Designing a minibinder against a Solanaceae S-protein homolog

Target sequence: MKTVFSILLVLSCLFLQQRNAISKTHVHVVDGLASNNPPLKLHCASGDNELGWHYPKPGDDFNFSFTPSEVVTTIFFCHFWWGAKDSAFEVYNTDGNCGKDNSQICYWLVKEDGFYFAHDHESPPASAYVKKSGW

Starting binder: QRYFRDDFGNLVSAEDLEREAREAERIARRYGPAAARMVRRLRRRLRRGDQKAAFLLRFAAHVYEQYERRNQ

Predicted complex (target, then binder):
């Protein structure tokens, strides 16, 4: 009985410690357009780093990861161009998109009518996506 | 007068960029304290002549200006 409790306490501590020490947040930006004509162009950055310019094709998954700070807020933002349309918004904010849900994985899906968001799913099903904005 | 380069290589005066930064911070405060803190940090780096901060600040300014226009 006491040996089982000790093992459970150690496993619980290791699980919690692992979650806190190595936990990364992943943000995915998926090209959900039916065609690459016109092409999709995107540019992402944080308050500290450039993530560069990207030209995904339909089905491509641009993604990045980072370790969230417990002290400093984190914001990533992206600008999207598609033909004559453009839109820019935060894809992660400690106090907003993805971050307020304490999510470790978030997906943005770019579609012809706008931008869809899902969280806490690896490869989210269509039903997990919620429309956040149009173009 | 000091100048910075934008992401297309065009020169931007420090005065114009500071004006953009003030407006960006005003707008960012409406969306939350995290956005406001980020813009303030970038503004401090900008005042020290940090070219990377100038570029990131203009990008952030555009993001928050789009939010403002869409909410009018």
């Amino acid at each position: 009985m006491k040996t089982v409790f000790s093992i459970l306490l150690v496993l619980s501590c290791l699980f919690l410690q692992q979650r806190n020490a190595i936990s990364k947040t992943h943000v995915h930006v998926v090209d959900g357009l039916a065609s690459n004509n016109p092409p999709l162009k995107l540019h992402c950055a944080s308050g500290d780093n450039e993530l560069g310019w990207h030209y995904p094709k339909p089905g491509d998954d641009f993604n990045f990861s980072f370790t969230p700070s417990e002290v400093v807020t984190t914001i990533f933002f992206c600008h999207f161009w598609w033909g004559a349309k453009d839109s820019a918004f935060e894809v992660y904010n400690t106090d907003g998109n993805c971050g307020k849900d304490n999510s470790q994985i978030c997906y943005w899906l770019v579609k012809e009518d706008g931008f869809y968001f899902a969280h806490d799913h690896e490869s989210p099903p269509a039903s997990a996506y919620v429309k956040k904005s149009g173009w | 007068q000091r100048y910075f380069r934008d992401d297309f290589g065009n020169l931007v005066s420090a005065e114009d960029l500071e004006r953009e930064a003030r407006e960006a911070e005003r707008i960012a405060r409406r969306y939350g304290p995290a956005a406001a803190r980020m813009v303030r940090r970038l503004r401090r780096r900008l005042r020290r002549g940090d070219q990377k901060a100038a570029f990131l600040l203009r990008f952030a300014a555009h993001v928050y200006e789009q939010y403002e226009r869409r909410n009018q």

All structures and binding outcomes here are computed predictions, and none has been checked by experiment.

Mutant 1. Binder M38, in helix 2, rests against target G47, I75 and F77. What happens to binding if we introduce M38->L? Result: Predicted binding decreases, so the starting design stays. Leucine keeps only the contact with target I75, though binder K52 gains a hydrogen bond to the backbone of target D48. Methionine's longer, flexible chain probably spans this patch better than a branched one.

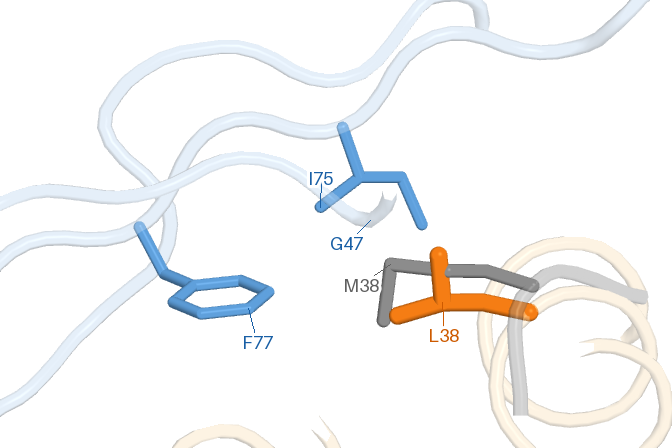
M38->L beside target G47, I75 and F77, with the old side chain gray, the new one orange and target residues blue. Here and below, any dashes link polar atoms that lie close in one sampled model; only those that persist from model to model count as bonds in the text.

Mutant 2. In binder helix 2, A34 contacts target T73 and L42 grazes target G47. In helix 3, F59 lies across target H43, C44, A45, F77, C78 and H79. Does A34->V + L42->G + F59->Y give a stronger binder, a weaker one, or no change? Result: A far weaker predicted binder, with no reliable placement on the target. Glycine may loosen the helix, or the added bulk at 34 and 59 may crowd the interface, but the effects cannot be separated.

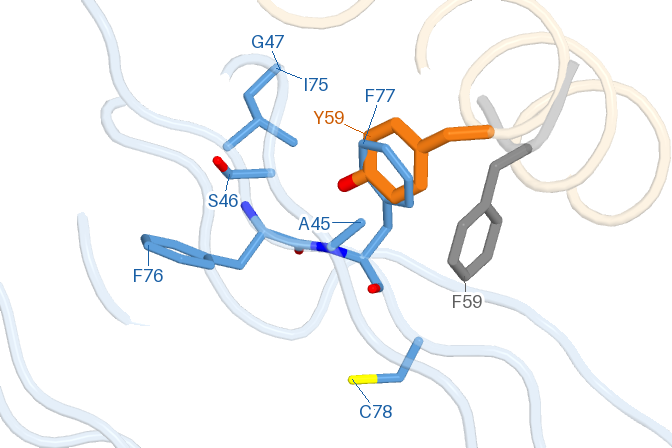
F59->Y, with the mutant overlaid on the earlier design's pose, near target A45, I75, F77 and C78.

Mutant 3. Binder A35, in helix 2, lightly brushes target I75 and E90. In helix 3, Y64 contacts and hydrogen-bonds to target E90, while Y67 lies against target F89 and bonds to the E90 backbone. Does A35->F + Y64->H + Y67->R hold the target as well as before? Result: No, it is predicted to hold far less well, and its position becomes uncertain. A large ring may not fit at 35, though losing either tyrosine could also matter.

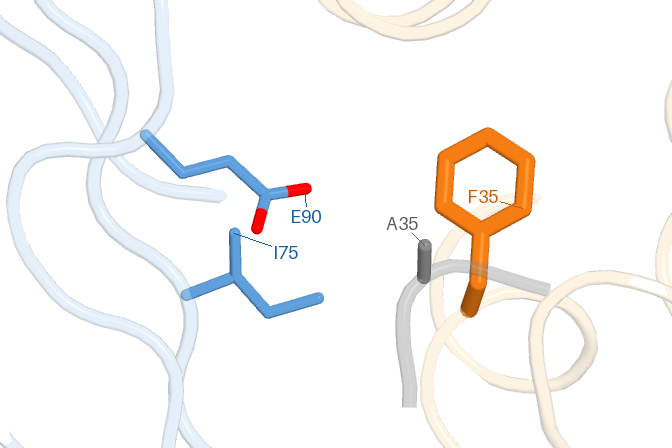
A35->F with target I75 and E90.

Mutant 4. Binder F59 covers the target surface from H43 to A45 and from F77 to H79. Is F59->A likely to make the binder stickier? Result: No, predicted binding is about unchanged, and F59 stays. Alanine touches only target F77, while binder L42 settles against target G47 and binder K52 bonds to the backbone of target D48. These gains may offset the loss, or the ring may contribute less than its reach suggests.

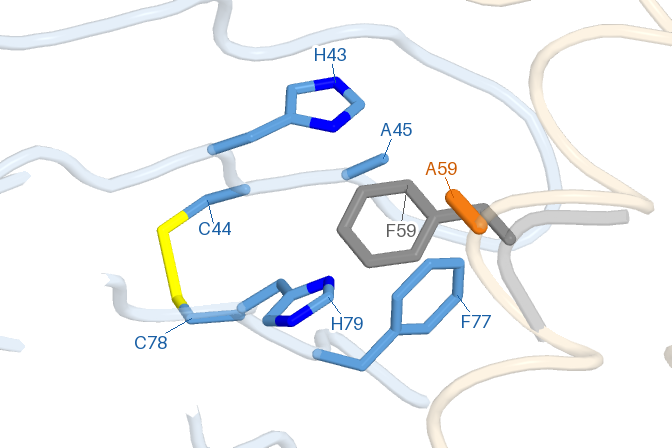
F59->A with target H43, A45, F77 and H79.

Mutant 5. Binder V63, in helix 3, sits against target F77, A88 and F89. Is the interaction likely to be reinforced by V63->I? Result: No, it is predicted to be undermined. Isoleucine keeps the same partners, but binder A60 loses target F77 and binder Q66 loses its hydrogen bond to target D86, while binder A34 gains contacts with target I75 and D95. The extra carbon may nudge helix 3 out of a snug fit.

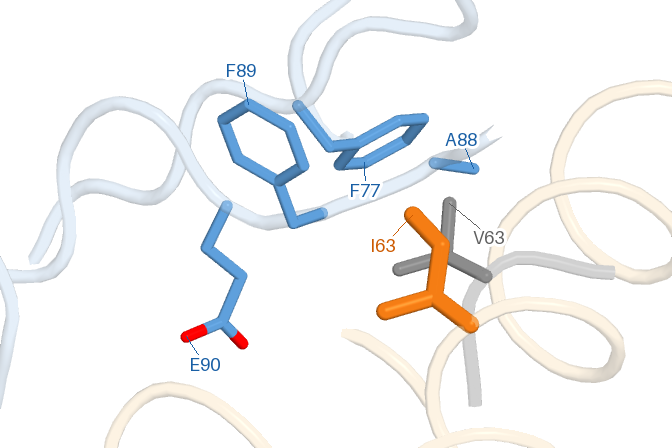
V63->I with target F77, A88, F89 and E90.

Mutant 6. Binder R41, in helix 2, forms a salt bridge with target D48. Would R41->P make a stronger or a weaker candidate? Result: Far weaker, the prediction suggests, and no dependable binding arrangement emerges. Proline removes the charge and cannot donate a backbone hydrogen bond, so it probably disrupts the helix too. This says little about the value of the salt bridge alone.

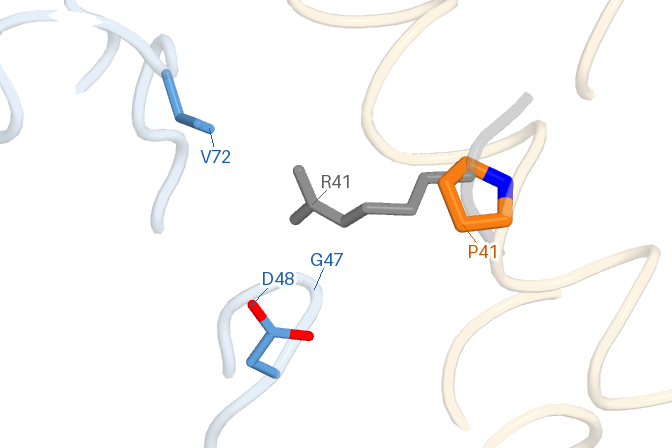
R41->P with target G47, D48 and V72.

Mutant 7. Binder H62, in helix 3, leans on target H79. What does H62->I do to binding? Result: Predicted binding increases, and this becomes the best design so far. Isoleucine only skims target H79 and A88, while binder R70 gains a hydrogen bond to the A88 backbone. A nonpolar side chain may let the helix settle more comfortably, but its own sparse contacts do not explain the gain.

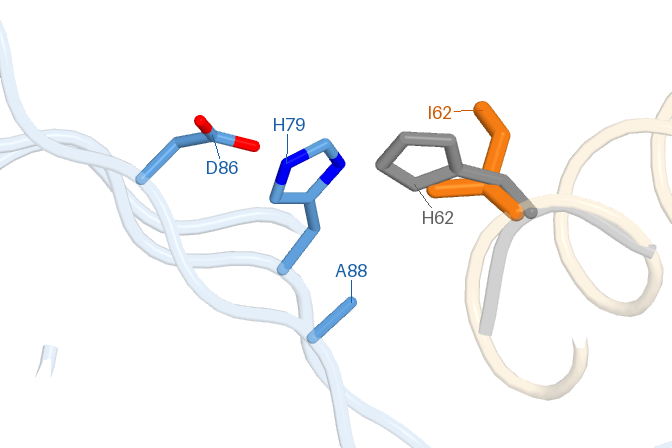
H62->I with target H79, D86 and A88.

Mutant 8. Binder Y67 contacts target F89 and hydrogen-bonds to the backbone of target E90. Where does Y67->R belong: stronger, weaker, or no change? Result: A stronger predicted binder, so R67 joins I62 in the best design so far. Arginine gives up the ring's contacts for a salt bridge with target E90, and pairing with that negative charge is the likely benefit. The same change appeared in mutant 3, whose poor showing therefore probably came from its other changes.

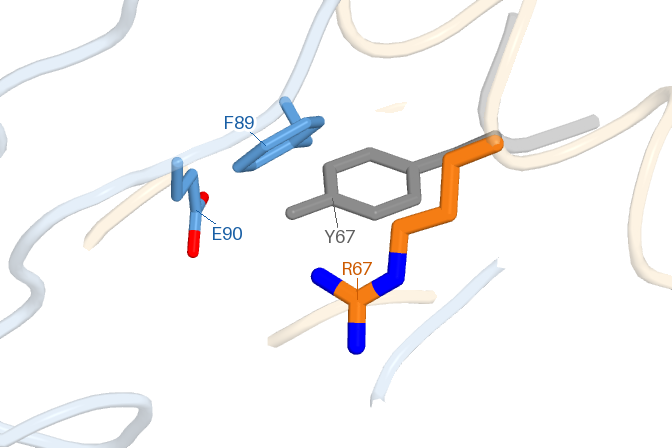
Y67->R with target F89 and E90.

Mutant 9. Binder R45, in helix 2, donates a hydrogen bond to the backbone of target G47. With R45->K, is the target still held as well? Result: Yes, about as well in the prediction, and R45 is kept. Lysine loses the bond and makes only glancing contact with target D48. The bond seems dispensable, at least while the positive charge remains.

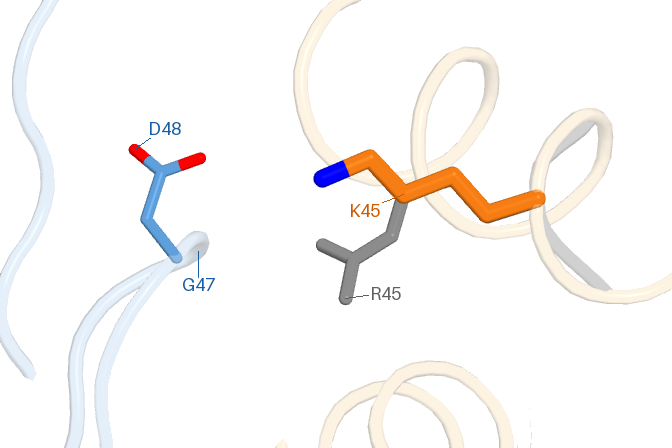
R45->K with target G47 and D48.

Mutant 10. In binder helix 3, L56 contacts target D48, Y64 hydrogen-bonds to target E90, and R67 pairs with the same glutamate. Should we expect L56->N + Y64->F + R67->K to be stickier? Result: No, it is predicted to be far less sticky. N56 bonds to the backbone of target S46 and G47, F64 hardly reaches E90, and K67 keeps the salt bridge. Binder D7 and F8 pick up target H43, H79 and W81, while binder K52 loses its bond to target D48. Losing the nonpolar leucine or the tyrosine hydroxyl could be costly, but neither is isolated here.

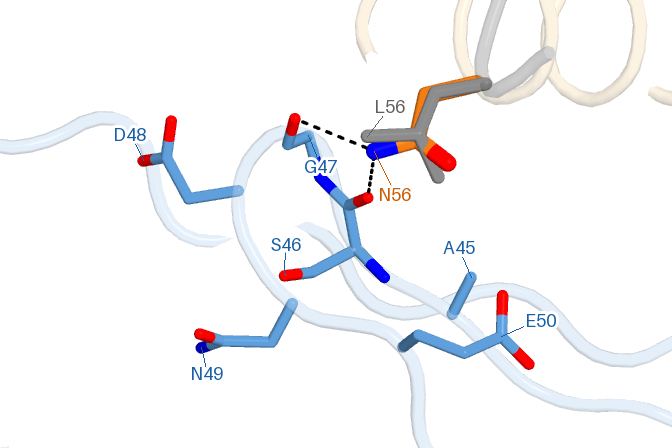
L56->N with target S46, G47, D48 and E50.

Mutant 11. Binder V63 still nestles against target F77, A88 and F89. Does V63->M reinforce the interaction? Result: No, it likely undermines it in the model. Methionine keeps those partners and also reaches target E90, and binder A60 makes closer contact with target F77. The contacts alone do not explain the decline, but since isoleucine also fared worse, this spot seems sized for valine.

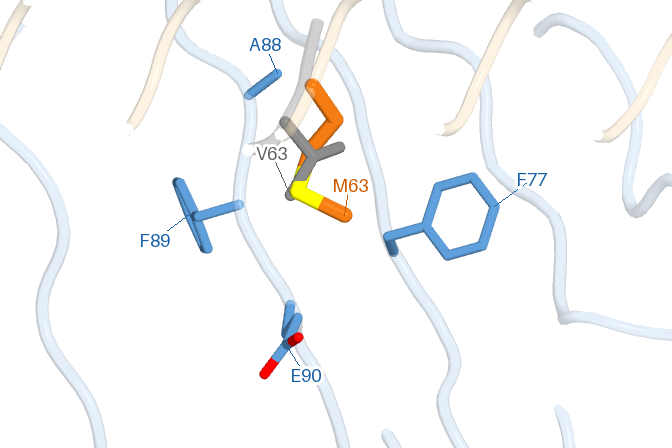
V63->M with target F77, A88, F89 and E90.

Mutant 12. In binder helix 3, K52 bonds to the backbone of target D48, F59 spreads over the target from H43 to A45 and F77 to H79, and A60 just reaches target F77. Is K52->A + F59->A + A60->L a stronger or a weaker candidate? Result: Stronger, according to the prediction, and all three changes enter the best design so far. The binder shifts: A52 has no lasting target contact, A59 meets target F77 and H79, and L60 presses on F77. Binder loop residues D7 and F8 reach target W81, and binder L56 trades target D48 for A45. Binder R37 lets go of target T73, and binder V63 of target F77. F59->A alone was neutral earlier, so the gain may come from moving bulk from 59 to 60, though K52->A could contribute.

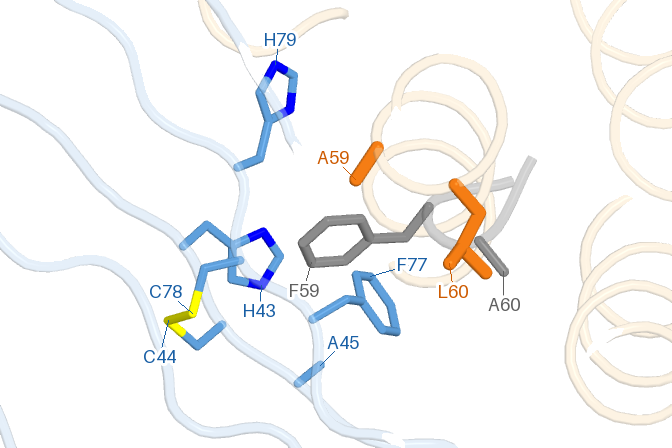
F59->A + A60->L with target H43, A45, F77 and H79.

Mutant 13. Binder D7, in a loop, touches target W81 and bonds through its backbone to target K41. Binder A35 grazes target I75, and binder R70, in helix 3, grazes target K132, S133 and G134. How does binding respond to D7->N + A35->I + R70->Q? Result: Predicted binding decreases sharply. N7 contacts target K41, W53 and W81, I35 presses on target I75, and binder F8 gains target A84 and D86. However, Q70 makes no stable contact, and binder Q66 loses its hydrogen bonds to target S87 and A88. Bulk at 35 might lever helix 3 away, but the two lost charges are also suspects.

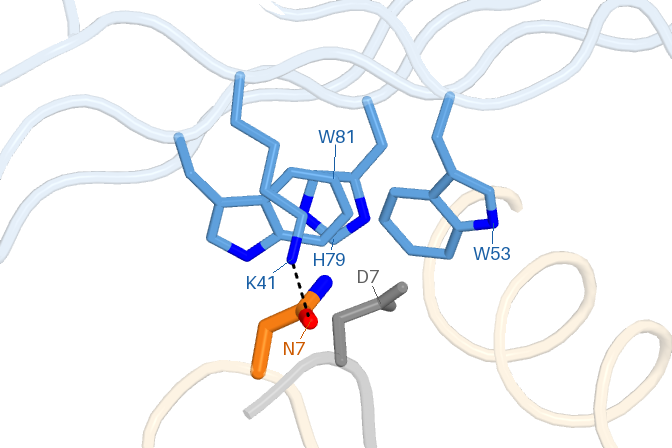
D7->N with target K41, W53, H79 and W81.

Mutant 14. Binder I62 now fits against target H79, S87 and A88. Is I62->L stronger, weaker, or no different? Result: Essentially no change in predicted binding, and I62 stays. Leucine keeps all three partners and adds target D86. This position seems to accept either shape of branched, nonpolar side chain.

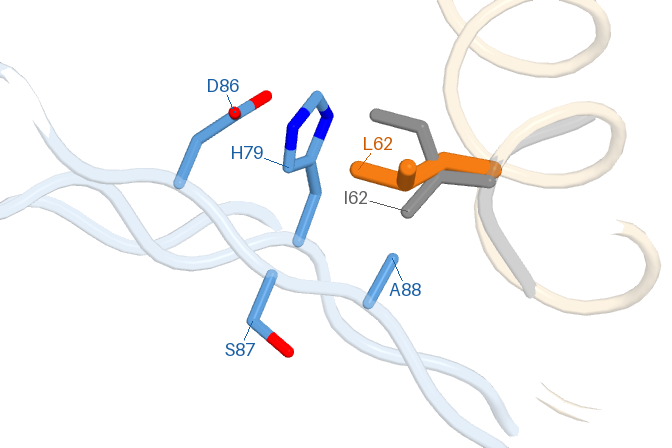
I62->L with target H79, D86, S87 and A88.

Mutant 15. Binder L56 now lies on target H43, A45 and F77. Does L56->I hold on as well as before? Result: No, it is predicted to hold less well. Isoleucine retains only target A45. Binder D7 and F8 leave target W81 and binder A59 leaves target H79. New contacts from binder D7, R45 and V63 to target W53, G47 and F77, respectively, apparently do not compensate. Branching closer to the backbone probably denies isoleucine the reach that leucine has.

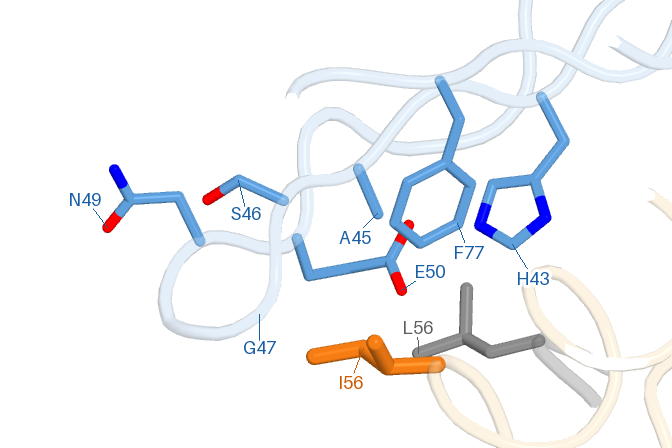
L56->I with target H43, A45 and F77.

Mutant 16. Binder A35 makes only faint contact with target I75. Is A35->G likely to make the binder stickier? Result: No, it is predicted to be far less sticky. Glycine still brushes I75, but the binder moves: its D7 and F8 lose target W81, and its M38 loses target F77. Binder A34, R37 and R45 gain target I75, T73 and G47, respectively. Glycine may destabilize helix 2 or remove a small spacer. Both mutants with larger residues here also fared far worse, albeit with other changes, so alanine may be the size that fits.

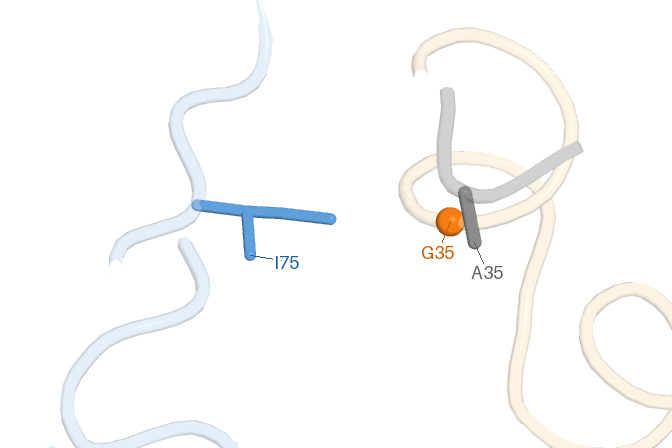
A35->G with target I75.

The best design overall is mutant 12, which carries K52->A + F59->A + A60->L + H62->I + Y67->R. It is predicted to bind far better than the starting design, with a confidently modelled interface.

Final binder: QRYFRDDFGNLVSAEDLEREAREAERIARRYGPAAARMVRRLRRRLRRGDQAAAFLLRALAIVYEQRERRNQ

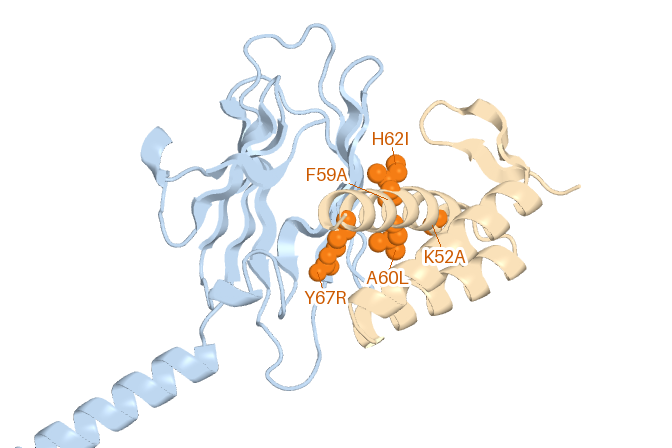
The whole final complex, with the target pale blue, the binder pale orange and the side chains that differ from the start as orange spheres.

The predictions favor well-fitted nonpolar side chains around target F77: methionine at binder 38, leucine at 56, and leucine at 60 alongside alanine at 59, a pairing tested only with alanine at 52. Beside this patch, they favor valine at binder 63 against target A88 and F89, and isoleucine or leucine at 62 against target H79.

Polar contacts border this core. Target E90 is best served in these predictions by arginine at binder 67, with Y64 supplying a hydrogen bond. Binder Q66 bonds to target S87 and A88, and binder D7 and F8 cover target W81, although none of these three, nor Y64, was changed alone.

The predictions argue against proline at binder 41, glycine and possibly bulky residues at 35, larger side chains at 63, and swaps that shorten the reach of 38 or 56. On this target, fit appears to matter more than how many residues a side chain touches.